# Shaping a helical minibinder against a Dyella cupin

A tyrosine stands out from a β-strand of the target, a cupin domain-containing protein from Dyella, offering a partner both an aromatic ring and a hydroxyl group. Around it lie a second tyrosine, a phenylalanine and a spread of leucines and valines, bordered by more polar loops.

Target sequence: MRTTLLLTALLMLAAVGPAKATQDDTLLTAALTQAPGRALEALQVSYAPGEASKPHSHDRDAYVYVLNGEVRSQVEGQALRVYAAGENWFEPAGARHLVSANASNTVPATILVVFVGKPRASHK

Starting binder, 63 residues: SQEEPSEEYLAFMREIPEALQEEFRRYRAQGKKKSSELVEALLEAVNRFFEKNRERFRRILAQ

Structure prediction before any mutation:
């Protein structure tokens, strides 16, 4: 789970968008003992000031909690909101995440993203 | 690649967010704790949710 050097290299190689890319750190991957074939995967996602992710979707339900800072978020079918540290939201599988951005141009933000569902063949 | 999930499966999985709210509240109330402690609490809560609903989930999957 301590992959700082490797993540730095990956960010350098994945210079498709702006230089301000999110940093994802895997915290846990665990099989769900009471739901065979399904797992919980937890990531910490870091946003530099002013940083945004492109619109995206994922094939697993995601439960998001703001650890630090403020994040502007809109999942399709839900209102656009700014979430502060301590707040959370749910992203249904298959829904498009239309907005995912640090709400501050001066303060970094971090979120916990927890996926529940059938694991992918490779991590995102 | 996964098959498109049934409407009943999706409705079942959408009950999990409510089951997790107590863990989020507890973590928030305890002040500065490592995020790994929240993750472990969420894992336990998700496992309890599936354990409590085992027969219902099995029926949904059998469809």
């Amino acid at each position: 789970m301590r992959t700082t050097l490797l993540l730095t290299a990956l960010l350098m190689l994945a210079a498709v968008g702006p230089a301000k890319a999110t940093q994802d750190d895997t915290l846990l991957t665990a099989a769900l003992t009471q739901a065979p074939g399904r797992a919980l995967e937890a990531l910490q996602v870091s946003y530099a000031p002013g940083e945004a992710s492109k619109p995206h979707s994922h094939d697993r339900d995601a439960y998001v909690y703001v650890l630090n800072g403020e994040v502007r978020s809109q999942v399709e079918g839900q209102a656009l909101r700014v979430y502060a540290a301590g707040e959370n939201w749910f992203e249904p599988a298959g829904a498009r995440h239309l907005v995912s951005a640090n709400a501050s141009n001066t303060v970094p933000a971090t979120i916990l993203v927890v996926f529940v569902g059938k694991p992918r063949a490779s991590h995102k | 690649s996964q098959e498109e999930p049934s409407e009943e499966y999706l409705a079942f999985m959408r009950e999990i967010p409510e089951a997790l709210q107590e863990e989020f509240r507890r973590y928030r109330a305890q002040g500065k704790k490592k995020s790994s402690e929240l993750v472990e609490a969420l894992l336990e809560a998700v496992n309890r949710f599936f354990e409590k609903n085992r027969e219902r989930f099995r029926r949904i999957l059998a469809q």

Every structure here is computed, and every binding outcome is inferred from those models without any measurement.

That tyrosine is target Y63. Binder helix 1 lies across it and reaches target Y65 and F90, while helix 2 covers the aliphatic patch and the target loop from L32 to A35. Each mutant carries one substitution and is compared with the parent, the best design so far.

## 1. F24Y

The F24Y mutant is predicted to bind the target far less tightly than the parent. Binder F24, in helix 1, rests against target Y65 and N88. Tyrosine keeps Y65, trades N88 for target L67 and G86, and hydrogen-bonds to the backbone of target V66. Elsewhere, binder P17 loses target F90, binder Y27 loses target Y65, and binder R28 loses its bond to the target G86 backbone. Accommodating the hydroxyl seems to unsettle the helix, so F24 stays.

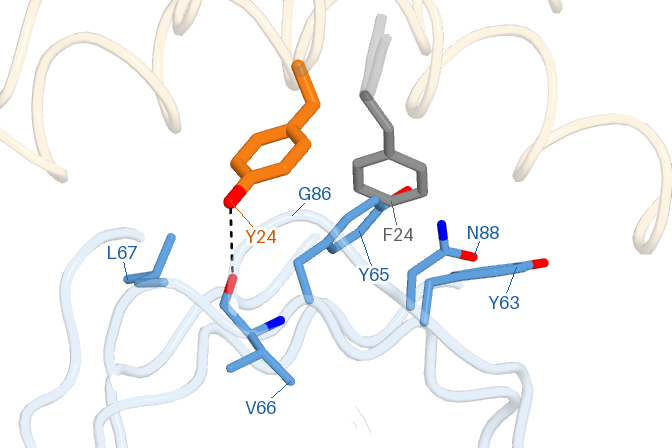
F24Y, with the old side chain in gray, the new one in orange, and target Y63, Y65, V66, L67, G86 and N88 in blue. The close-ups each come from a single predicted structure, whose polar contacts are dashed; the description keeps to bonds found in a majority of the models.

## 2. I16L

I16L probably leaves the binder holding the target more tightly, according to the prediction. Both side chains lean from helix 1 onto target Y63, so the contacts do not explain the gain. Leucine lacks isoleucine's β-branch and generally suits a helix better, which may contribute. L16 is carried forward.

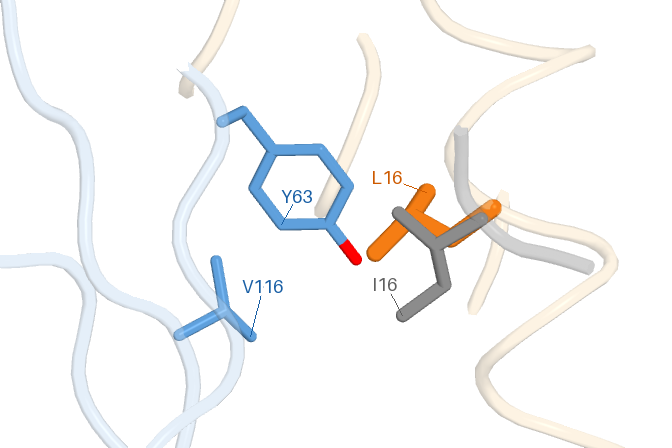
I16L beside target Y63 and V116.

## 3. A19P

In the A19P mutant, the binder's predicted hold on the target is far weaker. Binder A19 has no lasting contact with the target, yet with proline the binder can no longer be placed reliably. Proline lacks the amide hydrogen that helical bonding needs, so it probably distorts helix 1. The parent keeps alanine.

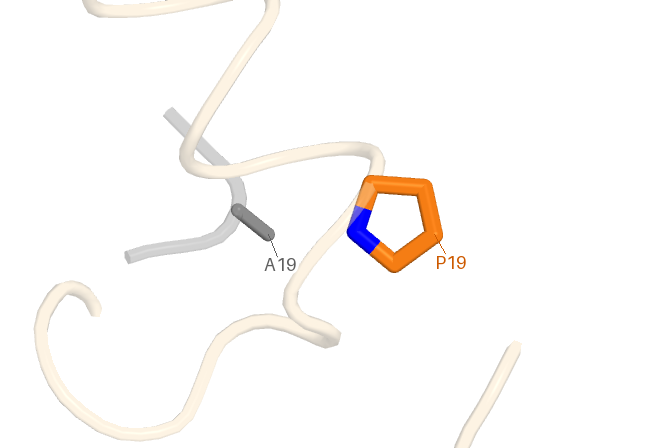
A19P overlaid on the parent's pose, with no target residue near enough to draw.

## 4. F24S

The F24S mutant is expected to bind much less tightly than the parent. Serine removes the ring that meets target Y65 and N88, and the modelled binding arrangement becomes uncertain. Together with F24Y, this suggests that the position needs a large nonpolar surface without a polar tip. F24 is retained.

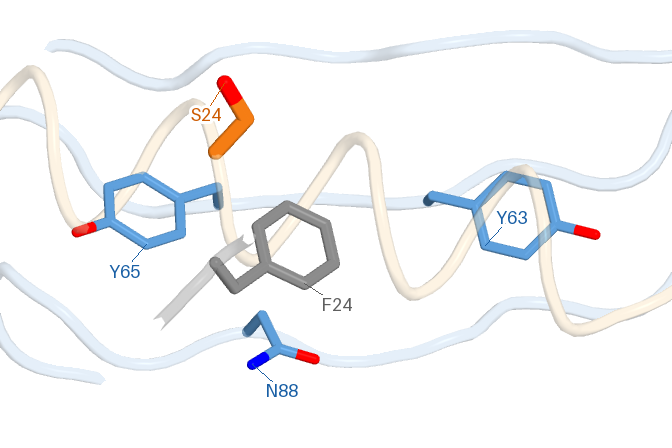
F24S overlaid on the parent's pose, near target Y63, Y65 and N88.

## 5. S35N

S35N is predicted to leave the binder less tightly bound. Binder S35, near the start of helix 2, hydrogen-bonds to target Q44 and touches target L67. Asparagine only grazes target L27 and Q44, and binder Y27 loses L67, although binder F50 gains target V116. The longer polar side chain may fit poorly here, and it is not kept.

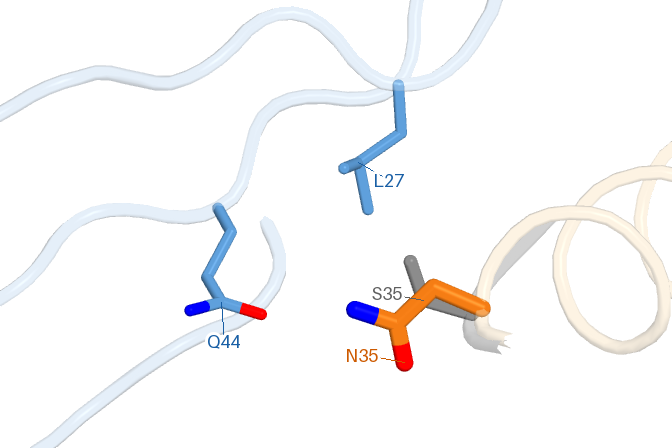
S35N near target L27 and Q44, with the parent overlaid on the mutant's pose.

## 6. L38F

With L38F, the binder's computed hold is much weaker. Binder L38, in helix 2, bridges target Y65 and L112. Phenylalanine keeps only L112, and a new contact between binder N47 and target L32 does not compensate. A flat, rigid ring is probably a poor shape for this space, despite being hydrophobic. Leucine stays.

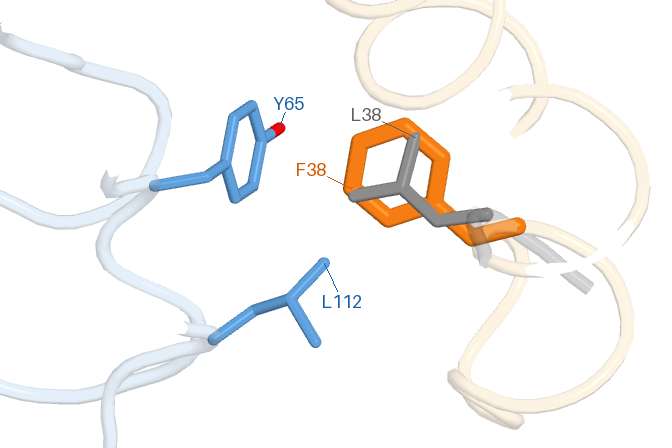
L38F with target Y65 and L112.

## 7. P17E

The P17E mutant is predicted to bind far less tightly than the parent. Proline and glutamate both reach from helix 1 to target Y63 and F90, so the contacts alone do not account for the loss. A plausible cost is that the carboxylate sheds water against these rings without finding a countercharge. The substitution is dropped.

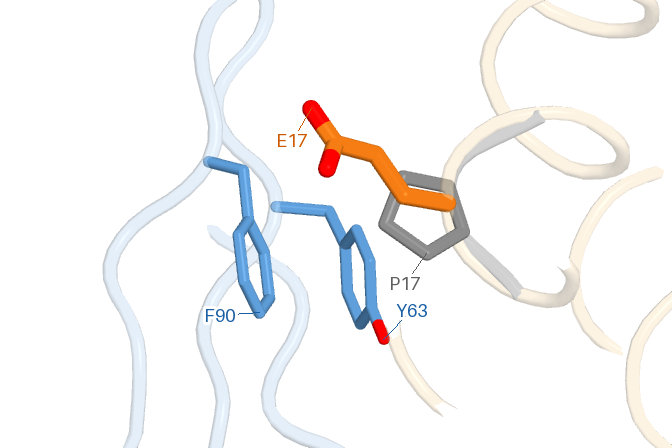
P17E beside target Y63 and F90.

## 8. P17G

P17G probably tightens binding, by the computed comparison. Where proline meets target Y63 and F90, glycine only brushes Y63. Earlier in helix 1, however, binder Y9 gains a hydrogen bond to target D61, and the backbone of binder M13 gains one to target Y63. Further along, binder F24 loses target N88, and binder Y27 loses target Y65 and L67.

Glycine usually costs helix stability, but here the absence of a side chain may let the helix settle in a way that neither proline nor glutamate allows. G17 joins L16 in the parent.

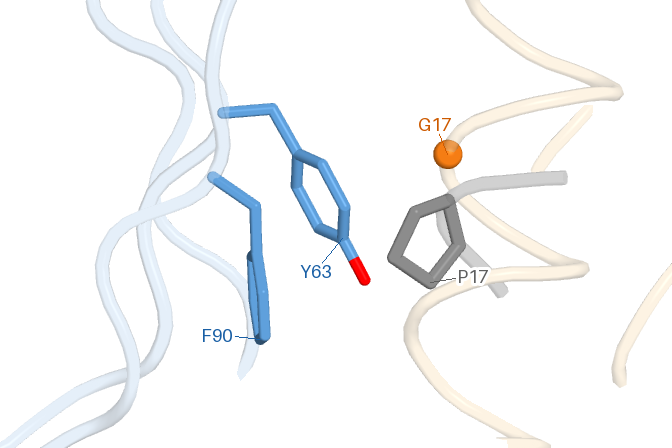
P17G beside target Y63 and F90.

## 9. S35P

In the S35P mutant, the binder's modelled hold is stronger. Proline gives up serine's hydrogen bond to target Q44 and sits against target L67. In helix 1, binder L10 gains target F90 and P92, and binder F24 recovers target N88.

Proline is often comfortable in a helix's first turn, where its missing amide hydrogen matters little, which may explain the contrast with A19P. Its compact nonpolar ring may also suit L67 better than serine or asparagine does. P35 is carried forward.

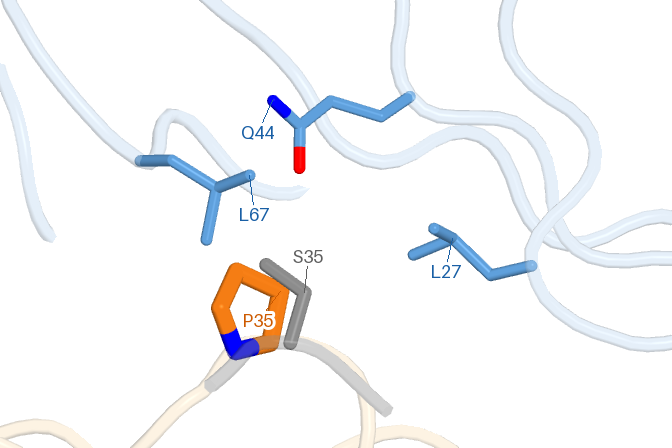
S35P among target L27, Q44 and L67.

## 10. Y27L

The Y27L mutant is expected to bind less tightly than the parent. In the current parent, binder Y27 in helix 1 again lies against target Y65 and L67, whereas leucine makes no persistent contact. Binder F24 shifts from target N88 to L67, and binder L10 loses target F90 and P92. Leucine seems too short to span the gap, so tyrosine stays.

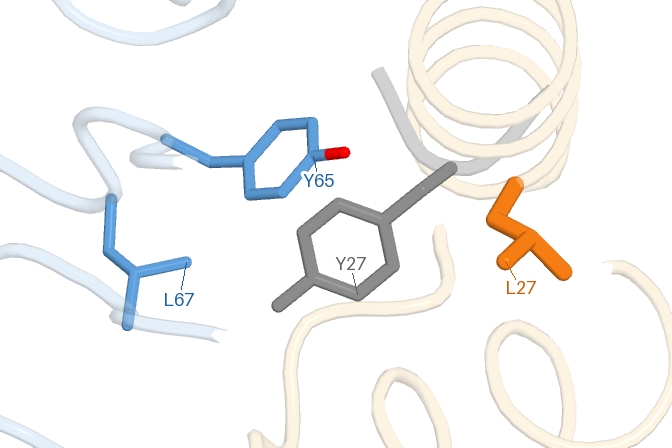
Y27L near target Y65 and L67.

## 11. V46L

V46L is predicted to loosen binding. Binder V46, in helix 2, touches target L32 and V116, and leucine keeps both while adding target L40. Helix 1 contacts rearrange, however: binder M13 gains target Y63, but binder L10 loses target F90 and P92, and binder F24 loses target N88. The extra bulk may shift how the whole binder sits. Valine is retained.

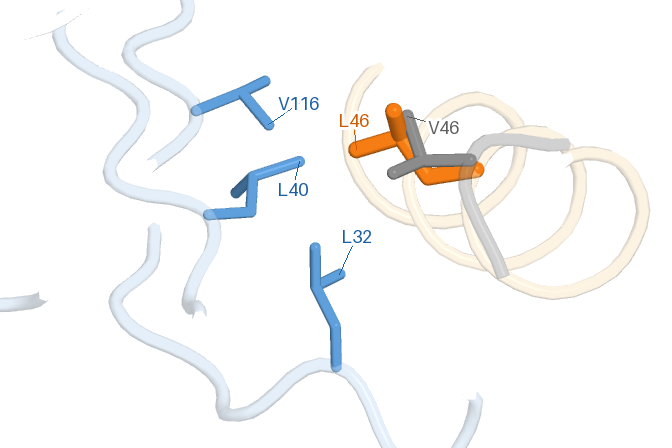
V46L among target L32, L40 and V116.

## 12. N47Y

With N47Y, the binder's computed grip is weaker. Binder N47, in helix 2, lies against target L32 and Q34 and hydrogen-bonds to the backbone of target T33 and Q34. Tyrosine preserves the packing but bonds to the backbone of target A31 instead, and binder L10 and Y27 lose contacts. A short amide, able to both donate and accept hydrogen bonds, probably matches this loop better. N47 stays.

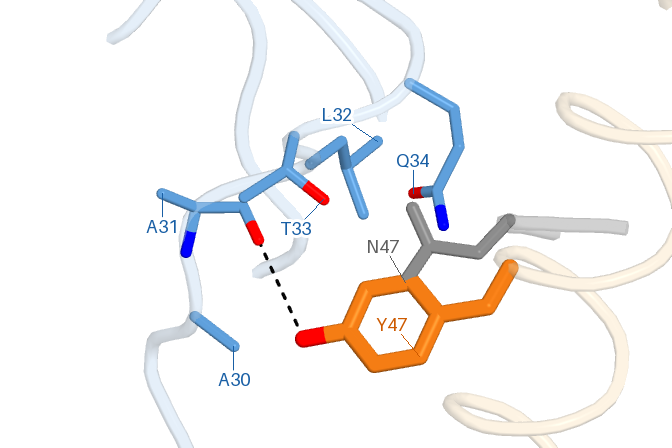
N47Y alongside target A30, A31, L32, T33 and Q34.

## 13. R14K

The R14K mutant is predicted to bind about as tightly as the parent. Either residue reaches from helix 1 to target F90. Both offer an aliphatic stem and a positive tip, which probably makes them interchangeable here. With no clear gain, the parent keeps arginine.

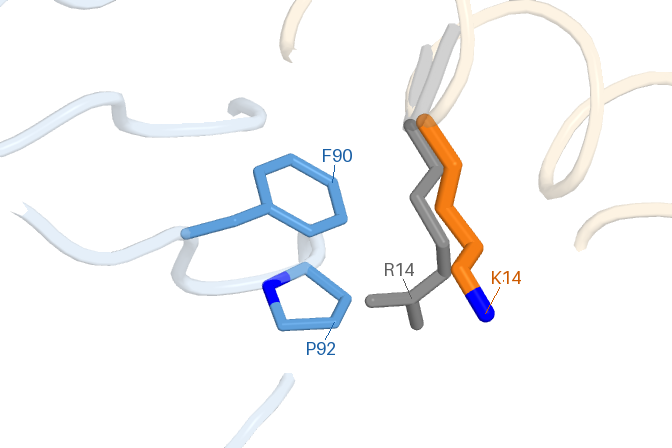
R14K near target F90 and P92.

## 14. L42M

L42M probably leaves the binder less tightly bound, as modelled. Binder L42, in helix 2, only skims target L40, L112 and V114. Methionine makes firmer contact with V114, but binder V39 loses target L27. The longer, more flexible chain may disturb neighboring packing or cost more to immobilize. Leucine is kept.

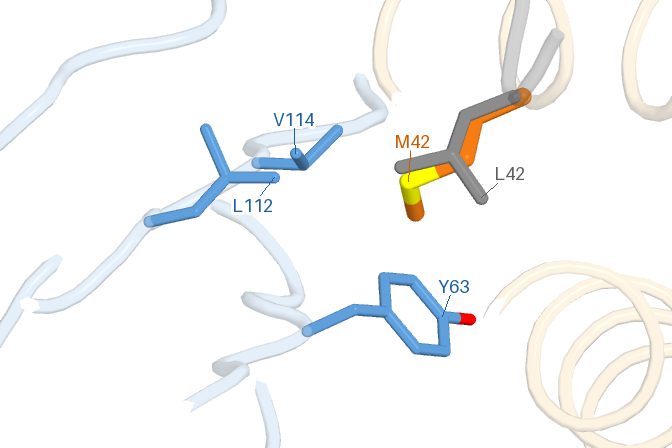
L42M with target Y63, L112 and V114.

## 15. N47R

In the N47R mutant, the binder's predicted hold is far weaker. Like tyrosine, arginine bonds to the backbone of target A31 in place of T33 and Q34. It also gives up the packing against target L32 and Q34, which may explain the larger penalty. Asparagine remains.

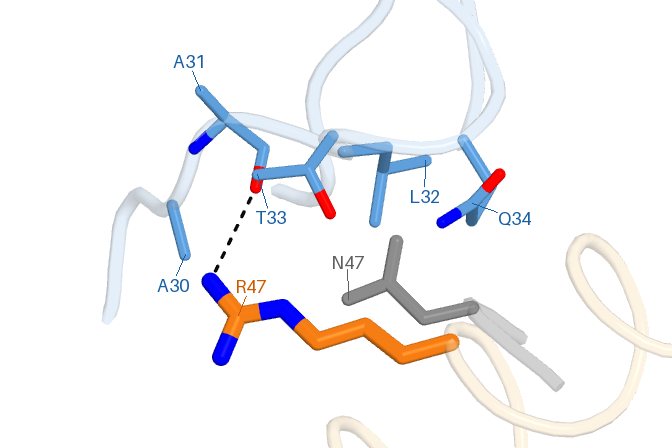
N47R alongside target A30, A31, L32, T33 and Q34.

## 16. Y27V

The Y27V mutant is expected to bind much less tightly than the parent. Valine loses tyrosine's contacts with target Y65 and L67. Binder L38 also loses target L112, and binder L10 loses target F90 and P92. Valine is shorter than leucine and less suited to a helix, which may be why it fares worse still. The parent is unchanged.

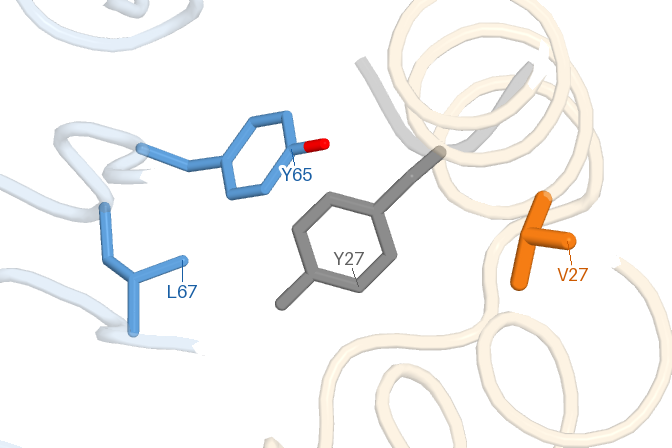
Y27V near target Y65 and L67.

## What the target wants from a binder

The best design combines I16L, P17G and S35P. Its interface is modelled with confidence, and it is predicted to bind far more tightly than the starting binder.

Final sequence: SQEEPSEEYLAFMRELGEALQEEFRRYRAQGKKKPSELVEALLEAVNRFFEKNRERFRRILAQ

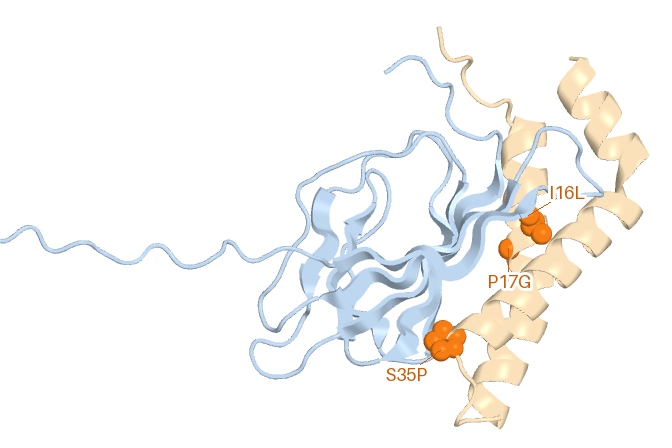
The final complex, with the target in pale blue, the binder in pale orange, and the substitutions I16L, P17G and S35P as orange spheres.

Along helix 1, the predictions favor nonpolar cover for the target's aromatic residues: binder L10 and M13 on target F90, binder L16 and L20 on target Y63, and the rings of binder F24 and Y27 on target Y65. Glycine is preferred at binder position 17, where it comes with nearby hydrogen bonds to target D61 and Y63. Binder position 14 accepts arginine or lysine.

Along helix 2, they favor proline at binder position 35, leucine at 38 and 42, valine at 46, and asparagine at 47 to pair with the target loop's backbone. Binder V39, L43 and F50 extend the hydrophobic face, though no substitution tests them.

The predictions disfavor proline at binder position 19, glutamate at 17, tyrosine or serine at 24, shorter aliphatic residues at 27, asparagine at 35, and longer or bulkier side chains at 38, 42, 46 and 47. Overall, they favor side chains that let both helices sit well together, even where another would add a local contact.